User: An arginine juts from a target helix beside an exposed strand edge, where a 63-residue minibinder is modelled to sit. The target is a thioredoxin-dependent peroxiredoxin from Micromonosporaceae.

Target sequence: MTTTVRRRTDDQQFRLQLESNAIWNRMVTPGDRLPDMPLLEVDLGPIHLNRLRDTGPVVLLFFRHASSPECDAALHTYRDALVPALTPLDAHLVAVSPQEPGRLEAVKRRHELDFFVTADPRHTLIDAFNIGFRSPDAQPILGTGRSVLPFAATVVADRTGVIRFAEINADWSTPTAPHRIIEALRPPLTTR

Starting binder: MPNISNVPFRINLKKIGDKQLVIYLDPEGKYKLAILNEDETVEEEIQVTKKEKRILAVIFANQ

Predicted structure:
């Protein structure tokens, strides 16, 4: 059984994608401010980004879901390589997904993750950064009634709440390499 | 040509063989649409506006 979306003309499909994706709104860029909002951490419940950044830089990792081999491999790389490198920098690693908290709890347990795993099921932070897009793939991935997936993305905020780094992947499964994240946390070099 | 491995902002649009199509923010604050070699040096680029980065990301995410 084919979906009705595939029966529209290519022009109509393209127009609907543009209109529904708010193409004129800005995506997150360096210099932007970290929003003051909670995320639902699977063990701790609500955590607040402003309180978190007061204690150290915040690395936000956005992913569509946590049930693919590519995502599993990225989570293990972050657990095994990135978390140990962030610890001496007092930096917080916060994974963010639009999936429901219960599904994310199972992922955190299964992979023995030792960083924050948070839900954004109403895609509020995703929308604040404008890194979401409407996709027919949202329903099979996230469940009935869901229409928005995030780009796979990494956003780094410093302790003052300023965004210093953003990498956004339009193609699905390319993770941000840990060394690029670590480099974003270093002070800028001064030239004479 | 510049190497962009350390830029503070990029959008990875598509892999094209052993090269990659990206948008990045250069040191002068300009947005560039670029073809990158495997070592992340720029092969070709053009300047783009802020508006073009999201439309291109959406197009490639849904192709």

How do they fit together?

Expert: Every structure and outcome here is a computed prediction, with nothing measured. Binder residues Pro8 to Asn12 pair with the target backbone from Ala166 to Ala170, near that arginine, Arg180. The binder's helix lies against target Phe14, Leu18, Met27, Phe133 and Phe151. Each candidate is compared with the template, meaning the best design so far.

User: Binder Leu13 and Phe60 both graze target Ala170, and Leu13 also Asp171. Does L13P+F60I favour predicted binding or disfavour it?

Expert: It strongly disfavours it in the prediction, and the binder has no reliable placement. Proline lacks a backbone NH and may disrupt the pairing strand, though the two replacements are not separated here.

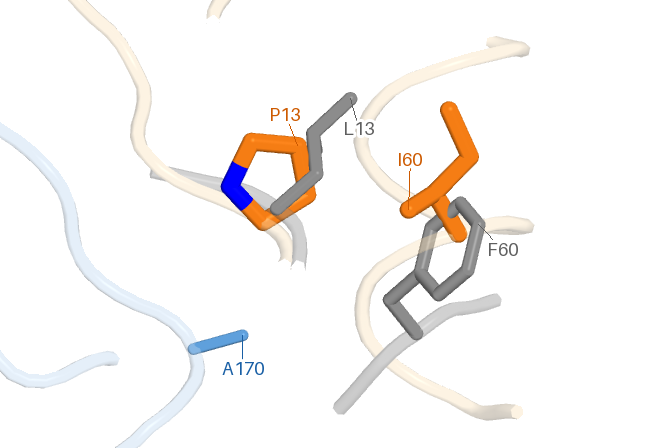
L13P+F60I near target Ala170, with old side chains gray, new ones orange and target residues blue. Dashes in these pictures mark polar contacts in a single prediction; the text follows the consensus of the predictions, so the two can differ.

User: Leu25, in the binder's second strand, makes no lasting target contact. Can you tell me whether L25Y improves or worsens modelled binding?

Expert: It worsens predicted binding. Tyrosine makes no lasting contact either, so the interface offers no explanation; the larger ring may fit the binder's fold poorly.

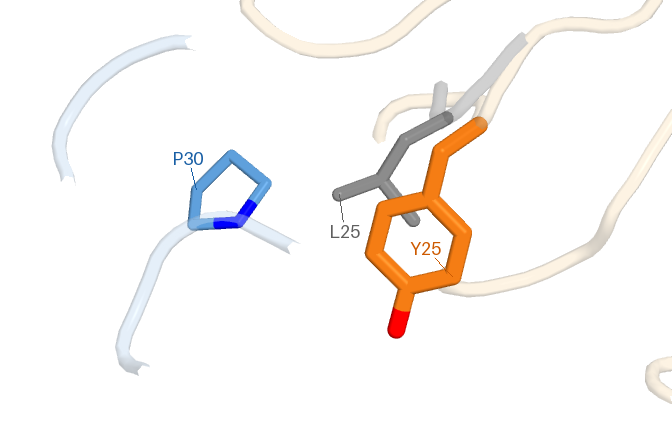
L25Y near target Pro30.

User: In the binder's helix, Ile55 rests on target Leu18, and Ala57 on target Phe151. Would I55L+A57V be predicted to bind less well than the template?

Expert: Yes, weaker binding is predicted. The leucine loses hold of target Leu18, and the valine only brushes target Met27 and Phe151. The helix probably seats less well, through either replacement or both.

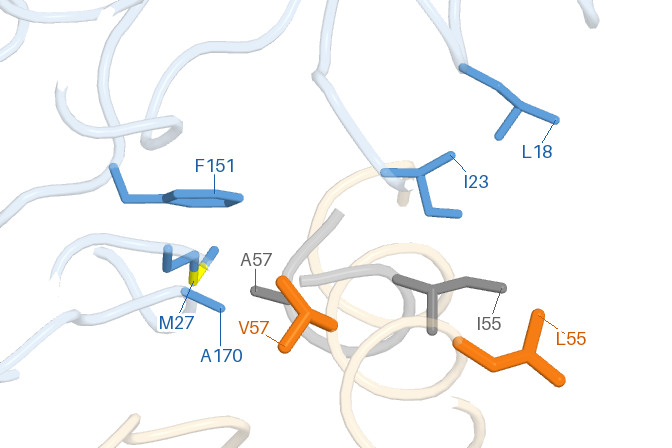
I55L+A57V with target Leu18, Met27 and Phe151.

User: Binder Arg54 hydrogen-bonds to target Asn21, Asn130 and Gly132 and leans on Ile23 and Met27. Is R54F tolerated without loss of computed affinity?

Expert: Yes, with predicted affinity about unchanged. Phenylalanine keeps only target Met27, while binder Glu40 gains a salt bridge to target Arg180. The arginine's hydrogen bonds may be worth less than they look, or their loss may be offset.

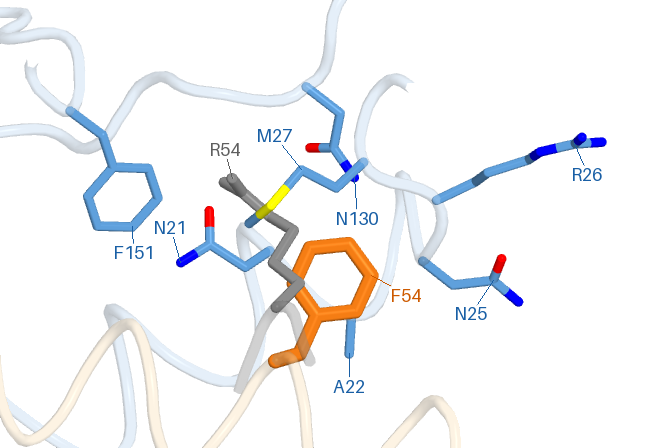
R54F with target Asn21, Met27 and Asn130.

User: Back to binder Ala57, against target Phe151. A57Y: good idea or bad idea for predicted binding?

Expert: Bad idea; computed binding drops. Tyrosine reaches target Met27 and Phe151, but the binder shifts and the contacts of its Arg54 rearrange. Together with the valine candidate, this suggests there is room for only a small side chain.

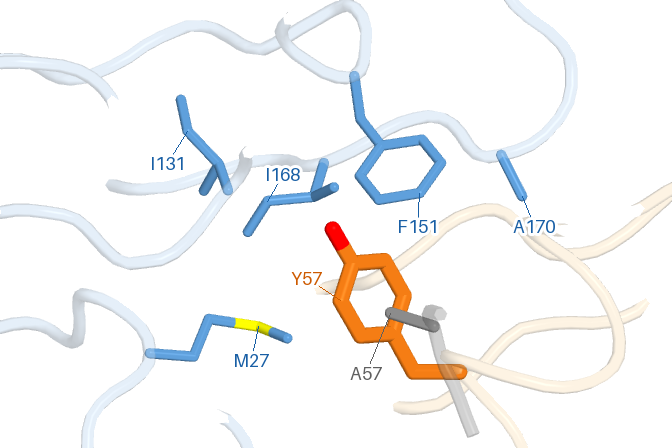
A57Y with target Met27, Phe151 and Ile168.

User: Glu40, in a binder loop, just reaches target Arg180. Rate E40Y for its expected effect on binding.

Expert: Harmful, the prediction says. Tyrosine finds no stable partner, and binder Arg10 comes off target Glu167. Removing a negative charge near the target arginine plausibly costs some attraction.

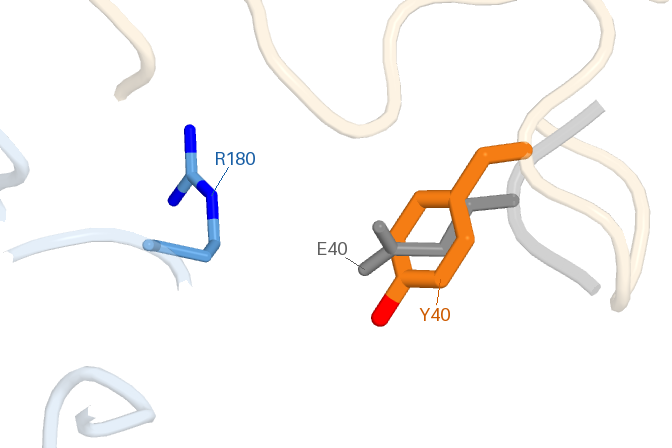
E40Y beside target Arg180.

User: Ser5, in the binder's opening loop, hydrogen-bonds through its backbone to target Arg180. Does S5Y favour modelled binding or disfavour it?

Expert: Neither, it seems from the prediction. The bond survives, as backbone bonds often do when side chains change. The ring adds contact with target His179, apparently to little benefit.

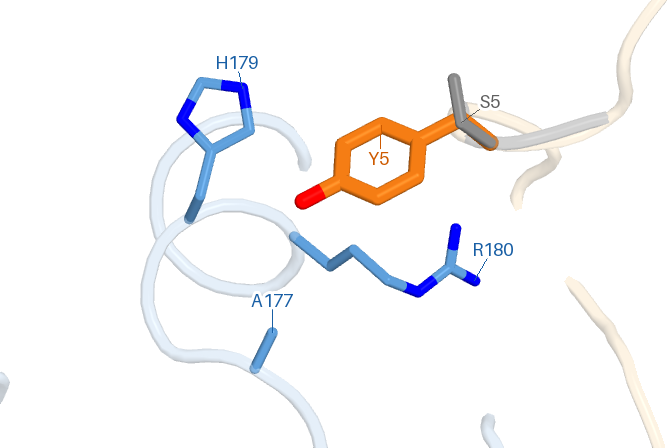
S5Y with target His179 and Arg180.

User: Lys50, on the binder's helix, has no consistent target partner. Is K50E expected to improve or worsen binding?

Expert: It greatly improves predicted binding, and this candidate becomes the template. The glutamate lies against target Arg26, binder Glu40 forms a salt bridge with target Arg180, and binder Val58 meets target Phe133. Reversing the charge probably turns repulsion from Arg26 into attraction.

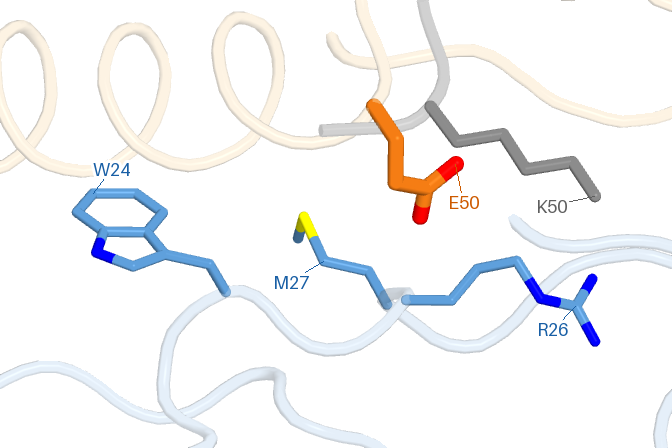
K50E with target Trp24, Arg26 and Met27.

User: Binder Glu45, in the fourth strand, has no regular target contact. Binder Asn62, on the helix, touches target Phe133 and hydrogen-bonds to the backbone of Arg134. Would weaker binding be predicted for E45Q+N62L?

Expert: No, better binding is predicted, and both replacements join the template. The leucine nestles among target Phe14, Gln17 and Phe133, while the glutamine finds no partner. Covering that aromatic patch with a nonpolar side chain is a plausible reason, but neither replacement is tried alone.

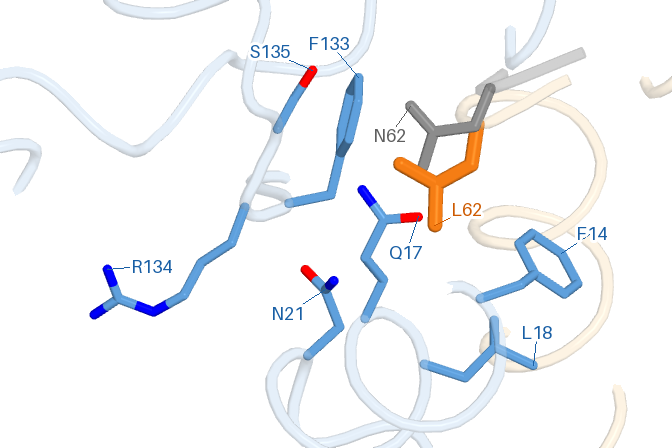
N62L with target Phe14, Gln17 and Phe133.

User: Binder Glu40 now pairs with target Arg180, and Lys53 on the binder's helix skims target Met27, Val28 and Thr29. Is E40Y+K53W tolerated without loss of computed affinity?

Expert: No, much of the predicted affinity is lost. Tyrosine touches target Arg180 without the salt bridge, tryptophan settles nowhere on the target, and binder Arg10 loses its backbone bond to target Ala166. E40Y is already unfavourable alone in the earlier template, and tryptophan's bulk may add to the damage.

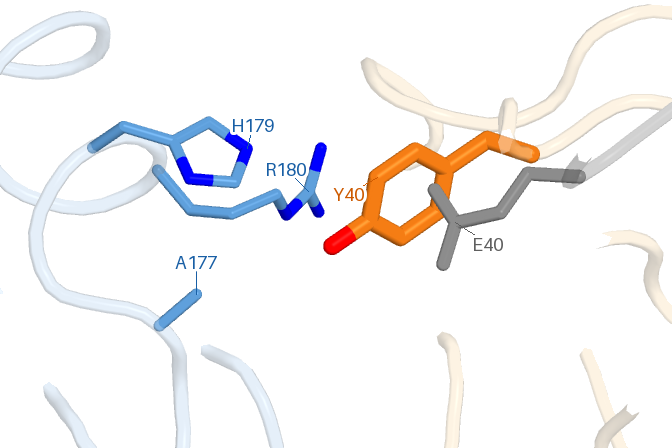
E40Y with target Ala177, His179 and Arg180.

User: Binder Glu50 contacts target Arg26, and binder Val58 sits on target Asn21 and Ile23. How would you rate E50Q+V58A?

Expert: Most likely harmful, as modelled. Glutamine still touches target Arg26 but has no charge, and alanine only grazes target Leu18 and Ile23. The binder's helix also loses contacts with target Phe133 and Phe151. Weaker attraction and looser packing could both contribute.

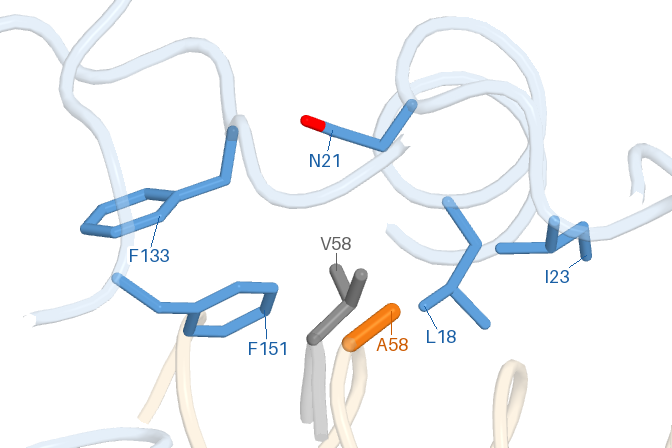
V58A with target Leu18, Asn21 and Ile23.

User: Asp26, in the binder's second strand, stays clear of the target. Does D26N favour computed binding or disfavour it?

Expert: Neither, by the prediction. Asparagine also stays clear, so this charge probably matters little to the interface.

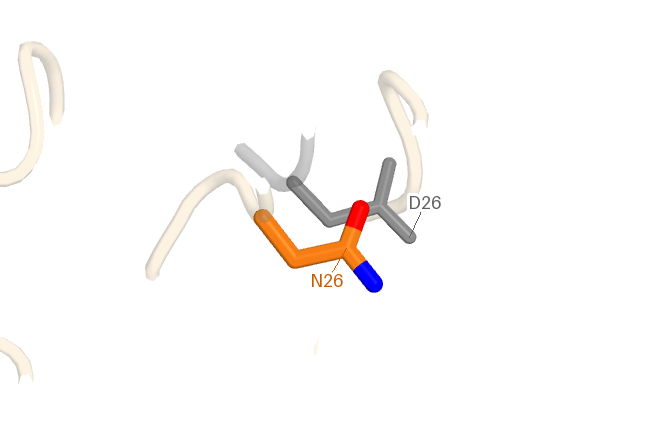
D26N, with no target residue near enough to draw.

User: Binder Arg10 pairs backbones with target Ala166 and Ile168, lies on Glu167, and sits near the similarly charged Arg180. Can you tell me whether R10D improves or worsens modelled binding?

Expert: It worsens predicted binding sharply. Aspartate keeps the backbone bonds and gains a salt bridge to target Arg180, but it sits near negative target Glu167, and binder Glu40 loses its own bridge. It seems to trade one repulsion for another while displacing an existing partner.

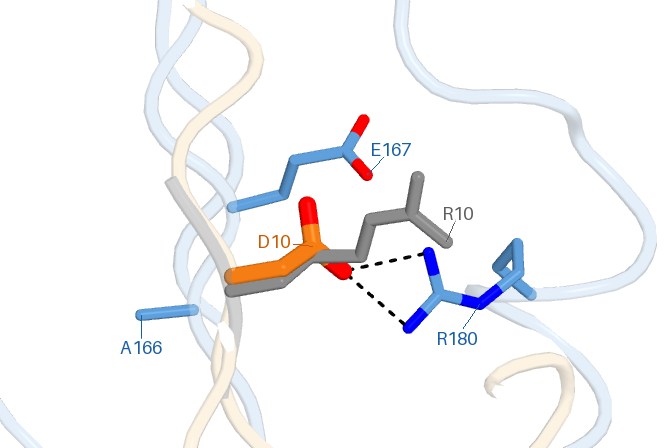
R10D with target Ala166, Glu167 and Arg180.

User: Binder Pro2, in the opening loop, has no persistent target contact. Would P2I be expected to bind less well than the template?

Expert: No, comparable binding is expected. Isoleucine finds no partner either, presumably because this tip lies outside the interface.

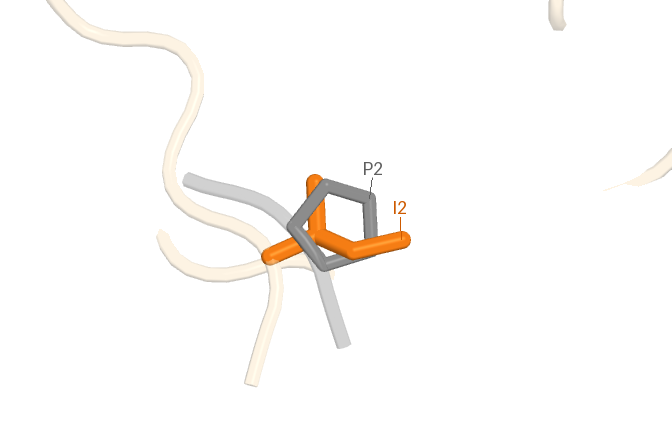
P2I, with no target residue within drawing range.

User: Binder Asn6 touches target Glu183, while Lys30, in the binder's third strand, has no fixed target partner. Is N6D+K30E tolerated without loss of predicted affinity?

Expert: Yes, computed affinity holds about level. Neither new side chain engages the target, suggesting the Glu183 contact is dispensable and that extra negative charge does not help just anywhere.

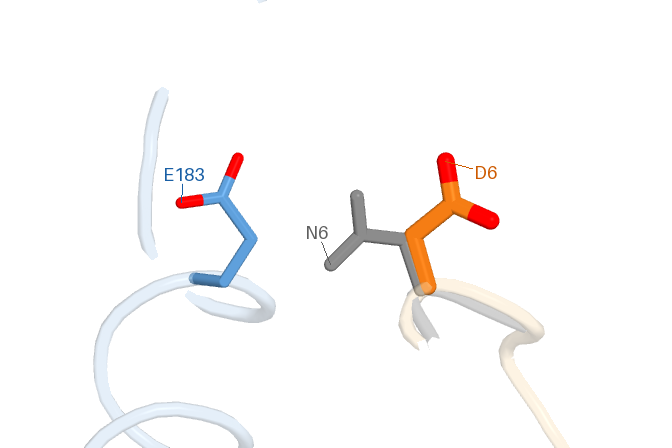
N6D near target Glu183.

User: Binder Lys53 still brushes target Met27, Val28 and Thr29. K53A: good idea or bad idea?

Expert: Good idea; predicted affinity rises, and the template takes it on. Alanine only skims target Met27, and binder Leu25 now rests on target Thr29. Binder Tyr31 and Arg54 each lose a hydrogen bond and Glu40 its salt bridge, so the contacts do not readily explain the gain. Shedding bulk or positive charge may help the binder settle, which would fit the tryptophan candidate too.

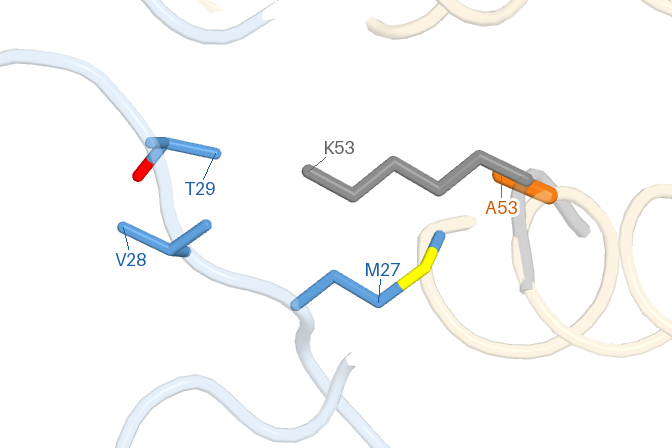
K53A with target Met27, Val28 and Thr29.

User: Phe60, on the binder's helix, lightly touches target Ala170. Rate F60I on its own.

Expert: Most likely neutral for predicted binding, so the template stays. Isoleucine meets target Ala170 and Asp171 while binder Ala61 loses its contact with Ala170, perhaps an even trade. This points to proline as the trouble in L13P+F60I, although the templates differ.

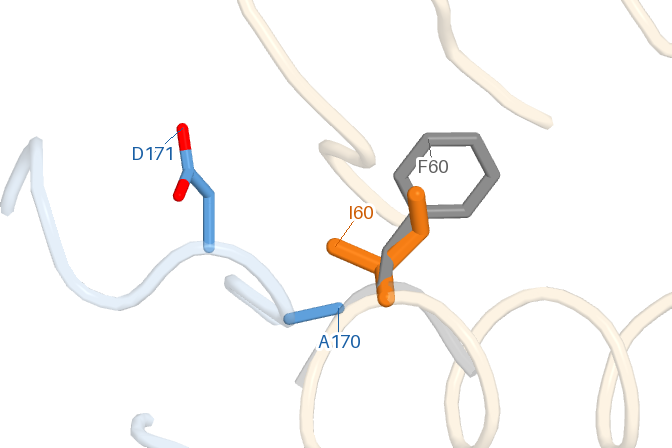
F60I with target Ala170 and Asp171.

User: Which design comes out best overall?

Expert: The one carrying E45Q+K50E+K53A+N62L. It is predicted to bind far better than the start, with a confidently modelled interface in which binder Glu50 forms a salt bridge to target Arg26.

Its sequence: MPNISNVPFRINLKKIGDKQLVIYLDPEGKYKLAILNEDETVEEQIQVTEKEARILAVIFALQ

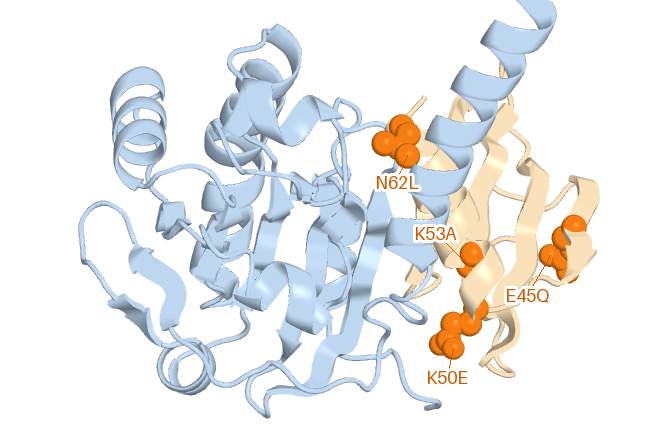
The whole final complex, with the target pale blue, the binder pale orange and side chains that differ from the start as orange spheres.

User: What does this target want from a binder?

Expert: The predictions favour an intact strand at binder positions 8 to 12, paired with target Ala166 to Ala170. Along it, nonpolar binder Phe9 and Ile11 cover target Pro30, Met27 and Ile168, and binder Asn12 hydrogen-bonds to target Glu167 and Asn169, though none of these three side chains is varied.

On the binder's helix, the clearest preference is for a negative charge at 50, facing target Arg26. The predictions also favour small side chains at 53 and 57. Paired replacements give more tentative support to isoleucine at 55, valine at 58, and leucine at 62 against target Phe14 and Phe133. Binder positions 54 and 60 each accept a nonpolar alternative.

In the binder, they argue against aspartate at 10 beside target Glu167, tyrosine in place of the glutamate at 40 near target Arg180, tyrosine at 25 or 57, and probably proline at 13. A new contact alone does not ensure better predicted binding, since the side chain's size and charge must suit its other neighbours too.